# A nanobody against a NusG domain-containing protein from Myxococcia

A methionine in a loop of the target lies among several side chains of the starting nanobody, which also hydrogen-bonds to its backbone. The target is a NusG domain-containing protein from Myxococcia, and the sequence may represent just one domain. All structures and outcomes here come from computation, and nothing has been measured.

Target sequence: MRFLFWLTFVVGTVSFGYYKYTSYQKYQRELERPYWGSYIYKDVLKIENLRKTKKIHMTLMPGMRAHIKIETIAMGIRGVEESKQDWSVDKGQLTIFSPFAGWLKCHKTKKGLRCKRSVDIFVFRKINKKAKLELLDDD

Starting nanobody: QVQLQESGGGLVQAGGSLRLSCVASGRTLSRHIMVWFRQAPGKERKFVAAIYKGSESYAESVKGRFTISRDNAKNTVHLQMNSLKPEDTAVYYCHSQHLFSFEDYWGKGTQVTVSS

Numbering runs sequentially along each chain and follows no antibody scheme. The methionine is the target's Met75, met by the binder's Ile33, Val35, Phe47 and Ser57. Nearby, the binder's CDR3 lies across target strands bearing Lys52, Lys54, Ile70, Thr72 and Gly79 to Glu81. Both chains have a Phe100, and the two touch. Each step alters the template, meaning the best design so far.

## CDR2 and CDR3 along the target's strands

Step 1 combines K53L and S57R in CDR2 with L99S in CDR3. Of the template and this variant, the template is predicted to be the far better binder. In the template, Lys53 only grazes the target's Glu81, Ser57 hydrogen-bonds to the Met75 backbone, and Leu99 covers Thr72 and Gly79 while its backbone bonds to Thr72. The variant has no reliable pose. Arginine may crowd the loop and serine may leave the strands uncovered, but the effects cannot be separated.

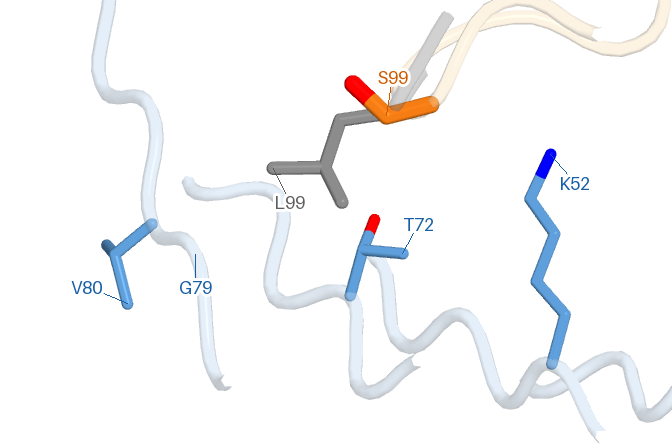
The L99S change near the target's Lys52, Thr72, Gly79 and Val80, with the old side chain gray, the new one orange and target residues blue. Dashes in these pictures mark polar contacts in a single prediction; a bond that most other predictions lack is treated as absent in the text.

Step 2 applies F102Y in CDR3, which yields a tighter predicted binder. Phe102 has no consistent partner, whereas Tyr102 hydrogen-bonds to the target's Asp43 and rests against Leu45. The added hydroxyl plausibly anchors a ring that was loose. Elsewhere, the binder's Glu44 gains a hydrogen bond to the target's Asn49, and Gln97 reaches Ile47. This variant becomes the template.

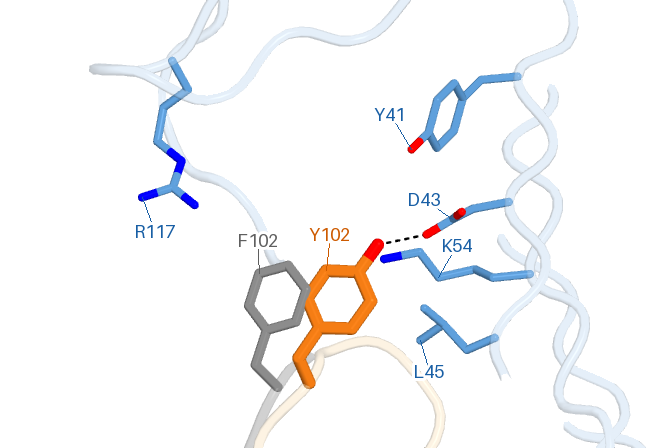
F102Y with the target's Tyr41, Asp43, Leu45, Lys54 and Arg117.

Introduce Q97E in CDR3, as step 3 does, and what you get is a decline in predicted binding. Gln97 hydrogen-bonds to the target's Lys52 and touches Ile47. Glu97 turns the hydrogen bond into a salt bridge and loses Ile47. A charge costs more to strip of water than an amide, and one salt bridge may not repay that in this pose. The template keeps glutamine.

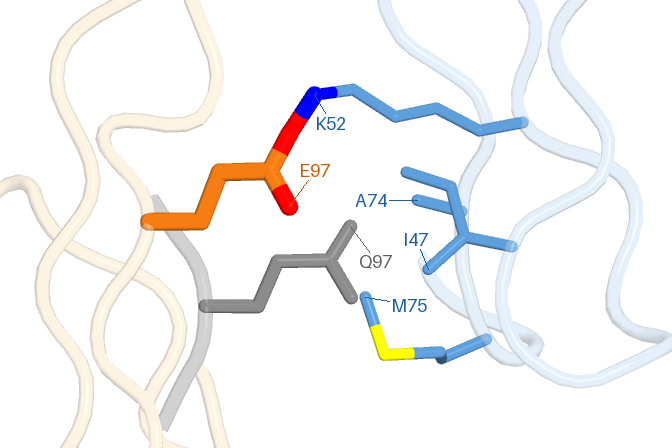
Q97E beside the target's Ile47, Lys52, Ala74 and Met75.

## The Met75 loop and the strands beside it

For step 4, with I33G in CDR1, A50Y in CDR2 and H98F in CDR3, the model reports severely impaired binding. In the template, Ile33 leans on the target's Ile77, and Ala50 just brushes Met75 and Ile77. His98 touches the target's Phe100 and makes a backbone hydrogen bond to Lys52. No dependable pose emerges for the variant. Glycine removes a hydrophobic contact and tyrosine may be too large for the space at 50, though neither is tested alone.

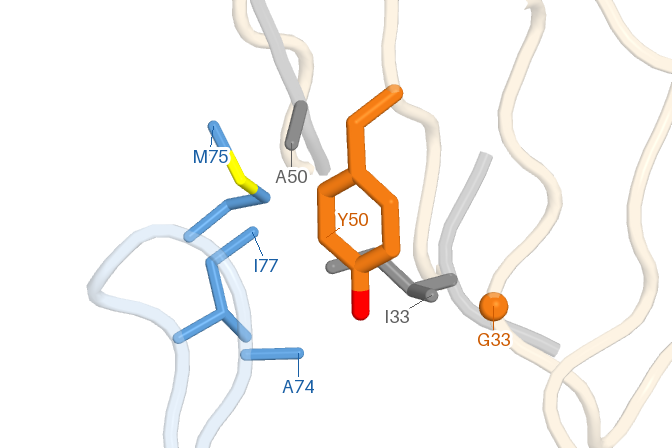
A50Y and I33G near the target's Ala74, Met75 and Ile77.

Step 5 brings together S57T, L99G and F100I. Between this variant and the template, the prediction favors the template. The pose shifts, and Thr57 bonds to the backbone of the target's Asn49, where Ser57 bonded to that of Met75. Gly99 scarcely reaches Lys52 and Thr72. Ile100 keeps the backbone bond to Lys54 and contact with Ile70, Gly79 and Glu81, but gives up Val80 and the target's Phe100.

The binder's Ile33, Phe47 and Ala50 find new contacts, while Val35 leaves Met75 and Phe37 leaves Glu48 and Leu50. The smaller CDR3 side chains may hold the original arrangement less well.

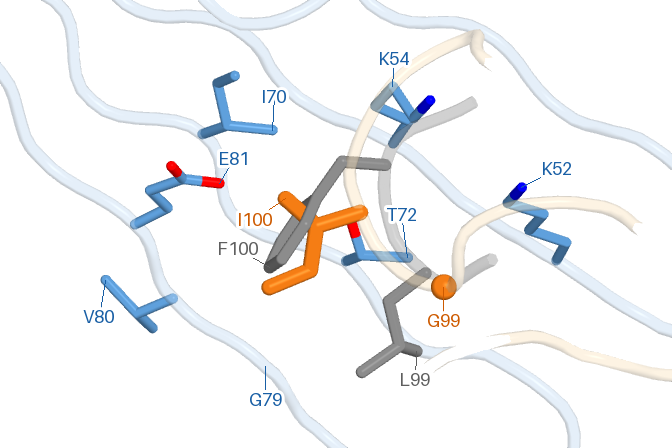
F100I and L99G among the target's Lys52, Lys54, Ile70, Thr72, Gly79, Val80 and Glu81.

In step 6, I33N, L99V and F100L yield a much looser predicted binder. The variant cannot be placed with confidence, so there are no new contacts to read. Asparagine puts a polar group where Ile33 meets the target's Ile77, valine shortens the reach toward Thr72 and Gly79, and leucine replaces the ring lying against Ile70 and Val80. Any of these could contribute.

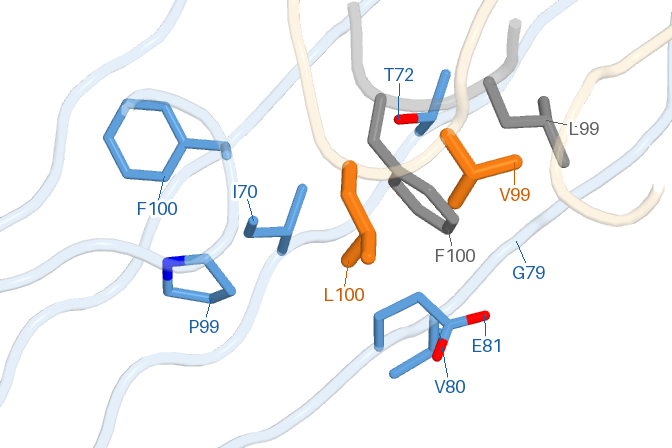
F100L and L99V with the target's Ile70, Thr72, Gly79, Val80, Glu81, Pro99 and Phe100.

Make Y52M in CDR2 together with H98Y, in step 7, and predicted binding falls steeply. The template's Tyr52 lies against the target's Ile77, and His98 against the target's Phe100. The variant finds no convincing pose. Flexible methionine may be a poor substitute for a flat ring. Both variants with a larger ring at 98 also fare badly, which hints at limited room, although each carries other changes.

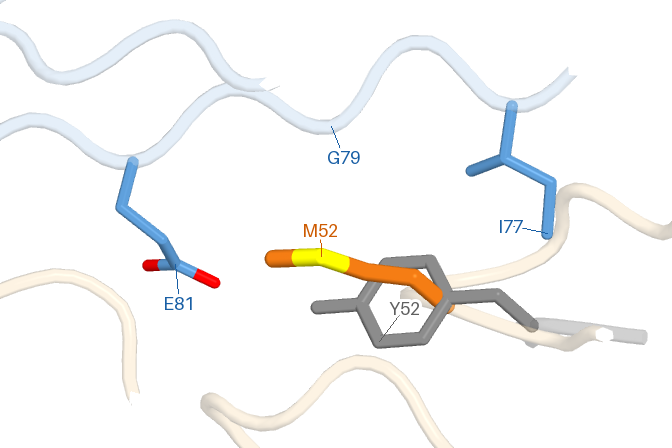
Y52M near the target's Ile77, Gly79 and Glu81.

## CDR3 over Ile70, Thr72 and Gly79

Step 8 tests L99G alone, and the model's verdict is greatly weakened binding. Leu99's cover over the target's Thr72 and Gly79 is removed, and no trustworthy pose remains. A target glycine leaves open surface that leucine can fill, while a binder glycine fills nothing and loosens the loop. This reading fits the poor showing of serine and valine at 99. The contacts do not explain why step 5 retains a pose with the same glycine.

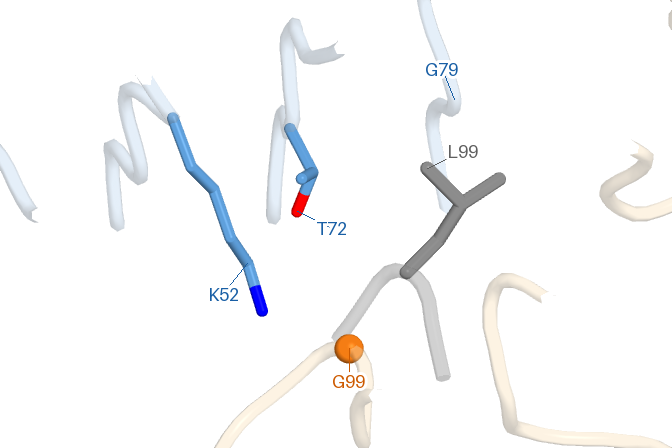
L99G opposite the target's Lys52, Thr72 and Gly79.

Step 9 is F100K, and of the two designs the template is expected to bind much better. The binder's Phe100 sits among the target's Ile70, Gly79, Val80, Glu81 and Phe100. Lysine might seem a partner for Glu81, but the variant has no credible pose. The likely difficulty is a positive charge in a largely nonpolar patch, close to the target's Lys54.

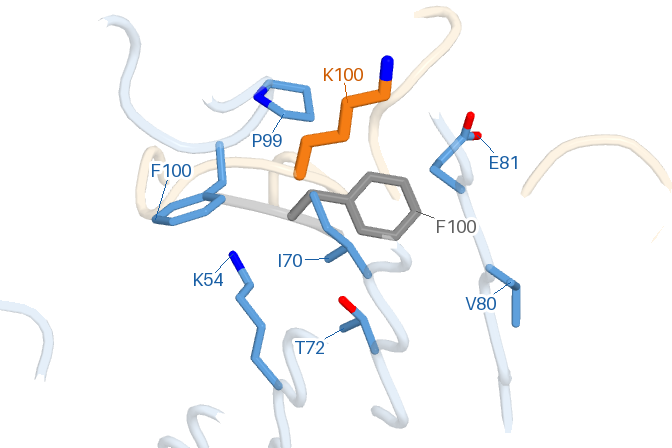
F100K amid the target's Lys54, Ile70, Thr72, Val80, Glu81, Pro99 and Phe100.

Step 10 applies R31L in CDR1 with S57Y and L99Q, giving a far weaker binder in the prediction. Leucine cannot make Arg31's salt bridge to the target's Glu81. Tyrosine adds bulk where Ser57 fits against the Met75 loop, and glutamine makes position 99 polar. With no settled pose, the loss cannot be assigned to any one of them.

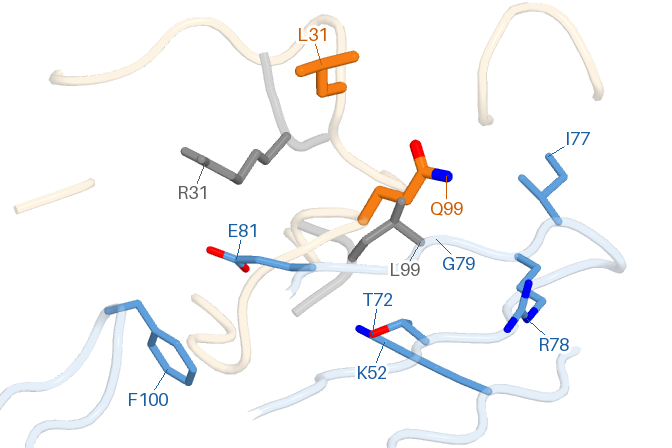
L99Q and R31L near the target's Lys52, Thr72, Ile77, Gly79, Glu81 and Phe100.

## The hydrophobic patches at Ile77 and Phe100

Introduce I33L and S101T, in step 11, and the result is an improvement in predicted binding. Where Ile33 touches only the target's Ile77, Leu33 also reaches Ala74 and Met75. In CDR3, Thr101 keeps serine's backbone hydrogen bond to Lys52 and adds contact with the target's Phe100. The binder's Gln97 loses Ile47. Both changes seem to extend nonpolar contact without much added bulk, and both enter the template, with no way to divide the credit.

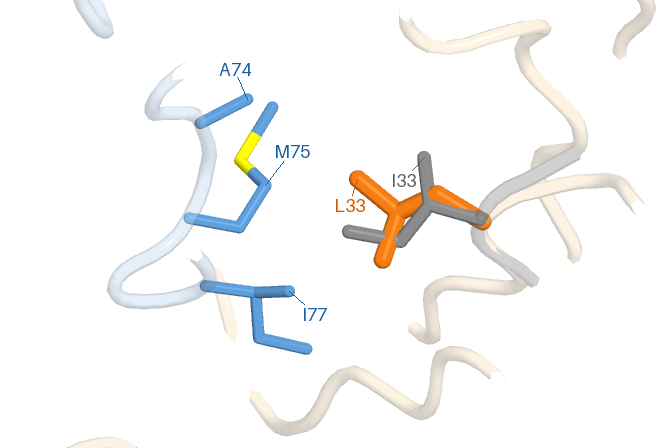
I33L beside the target's Ala74, Met75 and Ile77.

For step 12, which combines Q97E, F100L and Y102F, the model indicates improved binding. The pose shifts, and Glu97 forms salt bridges with both Lys52 and Lys54 of the target, where glutamine engaged only Lys52. Leu100 keeps Ile70 and Glu81 and reaches Glu82, Ser83 and Pro99, leaving Thr72, Gly79, Val80 and the target's Phe100. Phe102 abandons tyrosine's partners, Asp43 and Leu45, and settles against the target's Lys54, Ile56, Ile70 and Phe100.

The binder's Tyr52 gains contact with Gly79 and a hydrogen bond to the Val80 backbone, and Arg31 lies closer against Glu81. Leu33 loses Ala74, Phe37 loses Met75, and His98 loses its backbone bond to Lys52.

Q97E alone lowers predicted binding in step 3, F100L belongs to the poor combination of step 6, and Y102F undoes step 2. Their value here probably depends on the rearranged CDR3, in which glutamate has a second lysine and the ring has a hydrophobic seat. All three are carried forward.

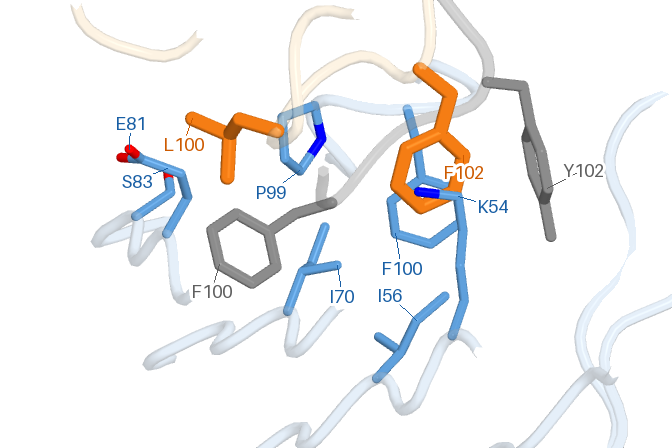
F100L and Y102F with the target's Lys54, Ile56, Ile70, Glu81, Ser83, Pro99 and Phe100, the old binder laid onto the new pose.

Step 13 makes L33F, S57W and F102W, and the template is by far the better predicted binder of the pair. Each change enlarges a side chain already in contact: Leu33 with the target's Ile77, Ser57 with the Met75 loop, and Phe102 with the patch around Ile56. The variant has no reliable pose. Crowding is a reasonable guess, but its location is unknown.

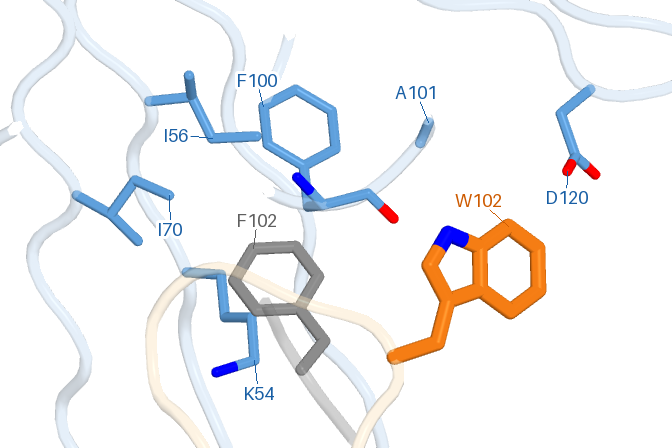
F102W near the target's Lys54, Ile56, Ile70, Phe100, Ala101 and Asp120, the variant laid onto the earlier design's pose.

F102V, applied alone in step 14, yields a much looser binder in the model. Phe102 spans the target's Lys54, Ile56, Ile70 and Phe100, and with valine no confident placement is found. Valine is hydrophobic but probably too short to bridge these residues. The ring that had no steady partner at the start appears central in this pose.

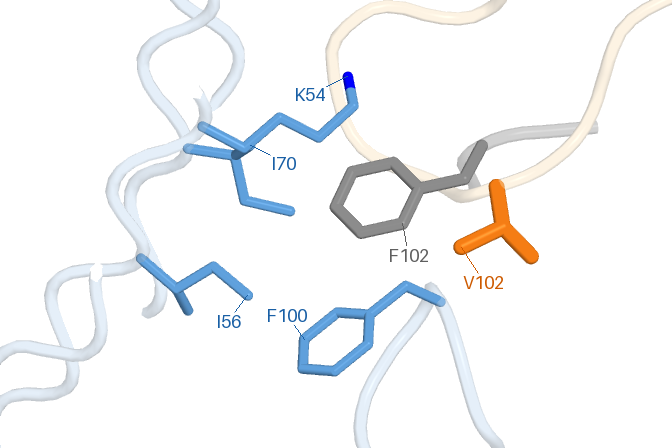
F102V with the target's Lys54, Ile56, Ile70 and Phe100, the variant laid onto the earlier design's pose.

## The CDR2 edge

Introduce E56T, in step 15, and there is essentially no shift in predicted binding. Glutamate and threonine both only skim the target's Ile77, so this peripheral position seems indifferent to the loss of charge. The template keeps Glu56.

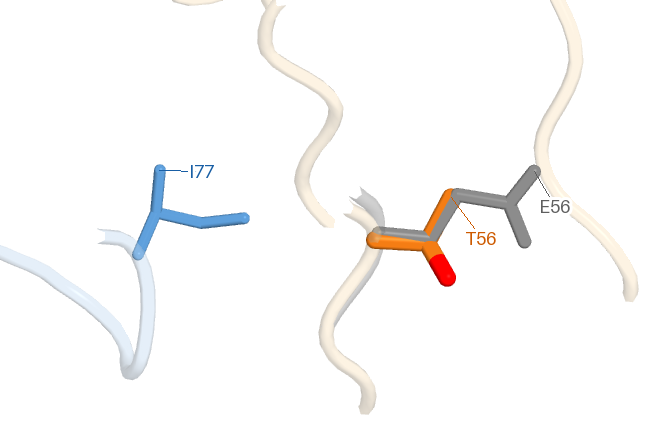
E56T next to the target's Ile77.

## The whole interface

The best design is the one from step 12, which differs from the start by I33L, Q97E, F100L and S101T, with position 102 back at phenylalanine. It is predicted to bind far better than the starting nanobody, and its modelled interface is moderately confident.

Final nanobody: QVQLQESGGGLVQAGGSLRLSCVASGRTLSRHLMVWFRQAPGKERKFVAAIYKGSESYAESVKGRFTISRDNAKNTVHLQMNSLKPEDTAVYYCHSEHLLTFEDYWGKGTQVTVSS

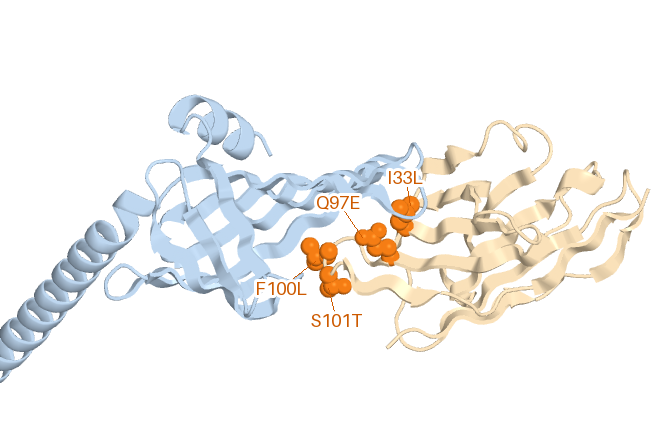
The whole final complex, with the target pale blue, the binder pale orange and side chains that differ from the start as orange spheres.

The predictions favor a hydrophobic CDR3 of well-matched size. Leucine at 99 covers the target's Thr72 and Gly79, leucine at 100 lies between Ile70 and Pro99, and phenylalanine at 102 spans Ile56, Ile70 and the target's Phe100. Single changes support Leu99 and Phe102 most directly, and argue against lysine at 100. Glutamate at 97 is favored only in the combination that lets it reach both Lys52 and Lys54.

Around the target's Leu50, Met75 and Ile77, the favored design has nonpolar residues at 33, 35, 37 and 47, and a small serine at 57 bonding to the Met75 backbone. The target's Glu81 is met by Arg31, Lys53 and Tyr52. These preferences are less certain, since the positions are changed only in groups or not at all.

The predictions disfavor shrinking 99 or 102, making 99 polar and, more tentatively, adding bulk at 33, 50, 57 or 98. They also favor judging CDR3 changes together, because a side chain that suits one pose may not suit another.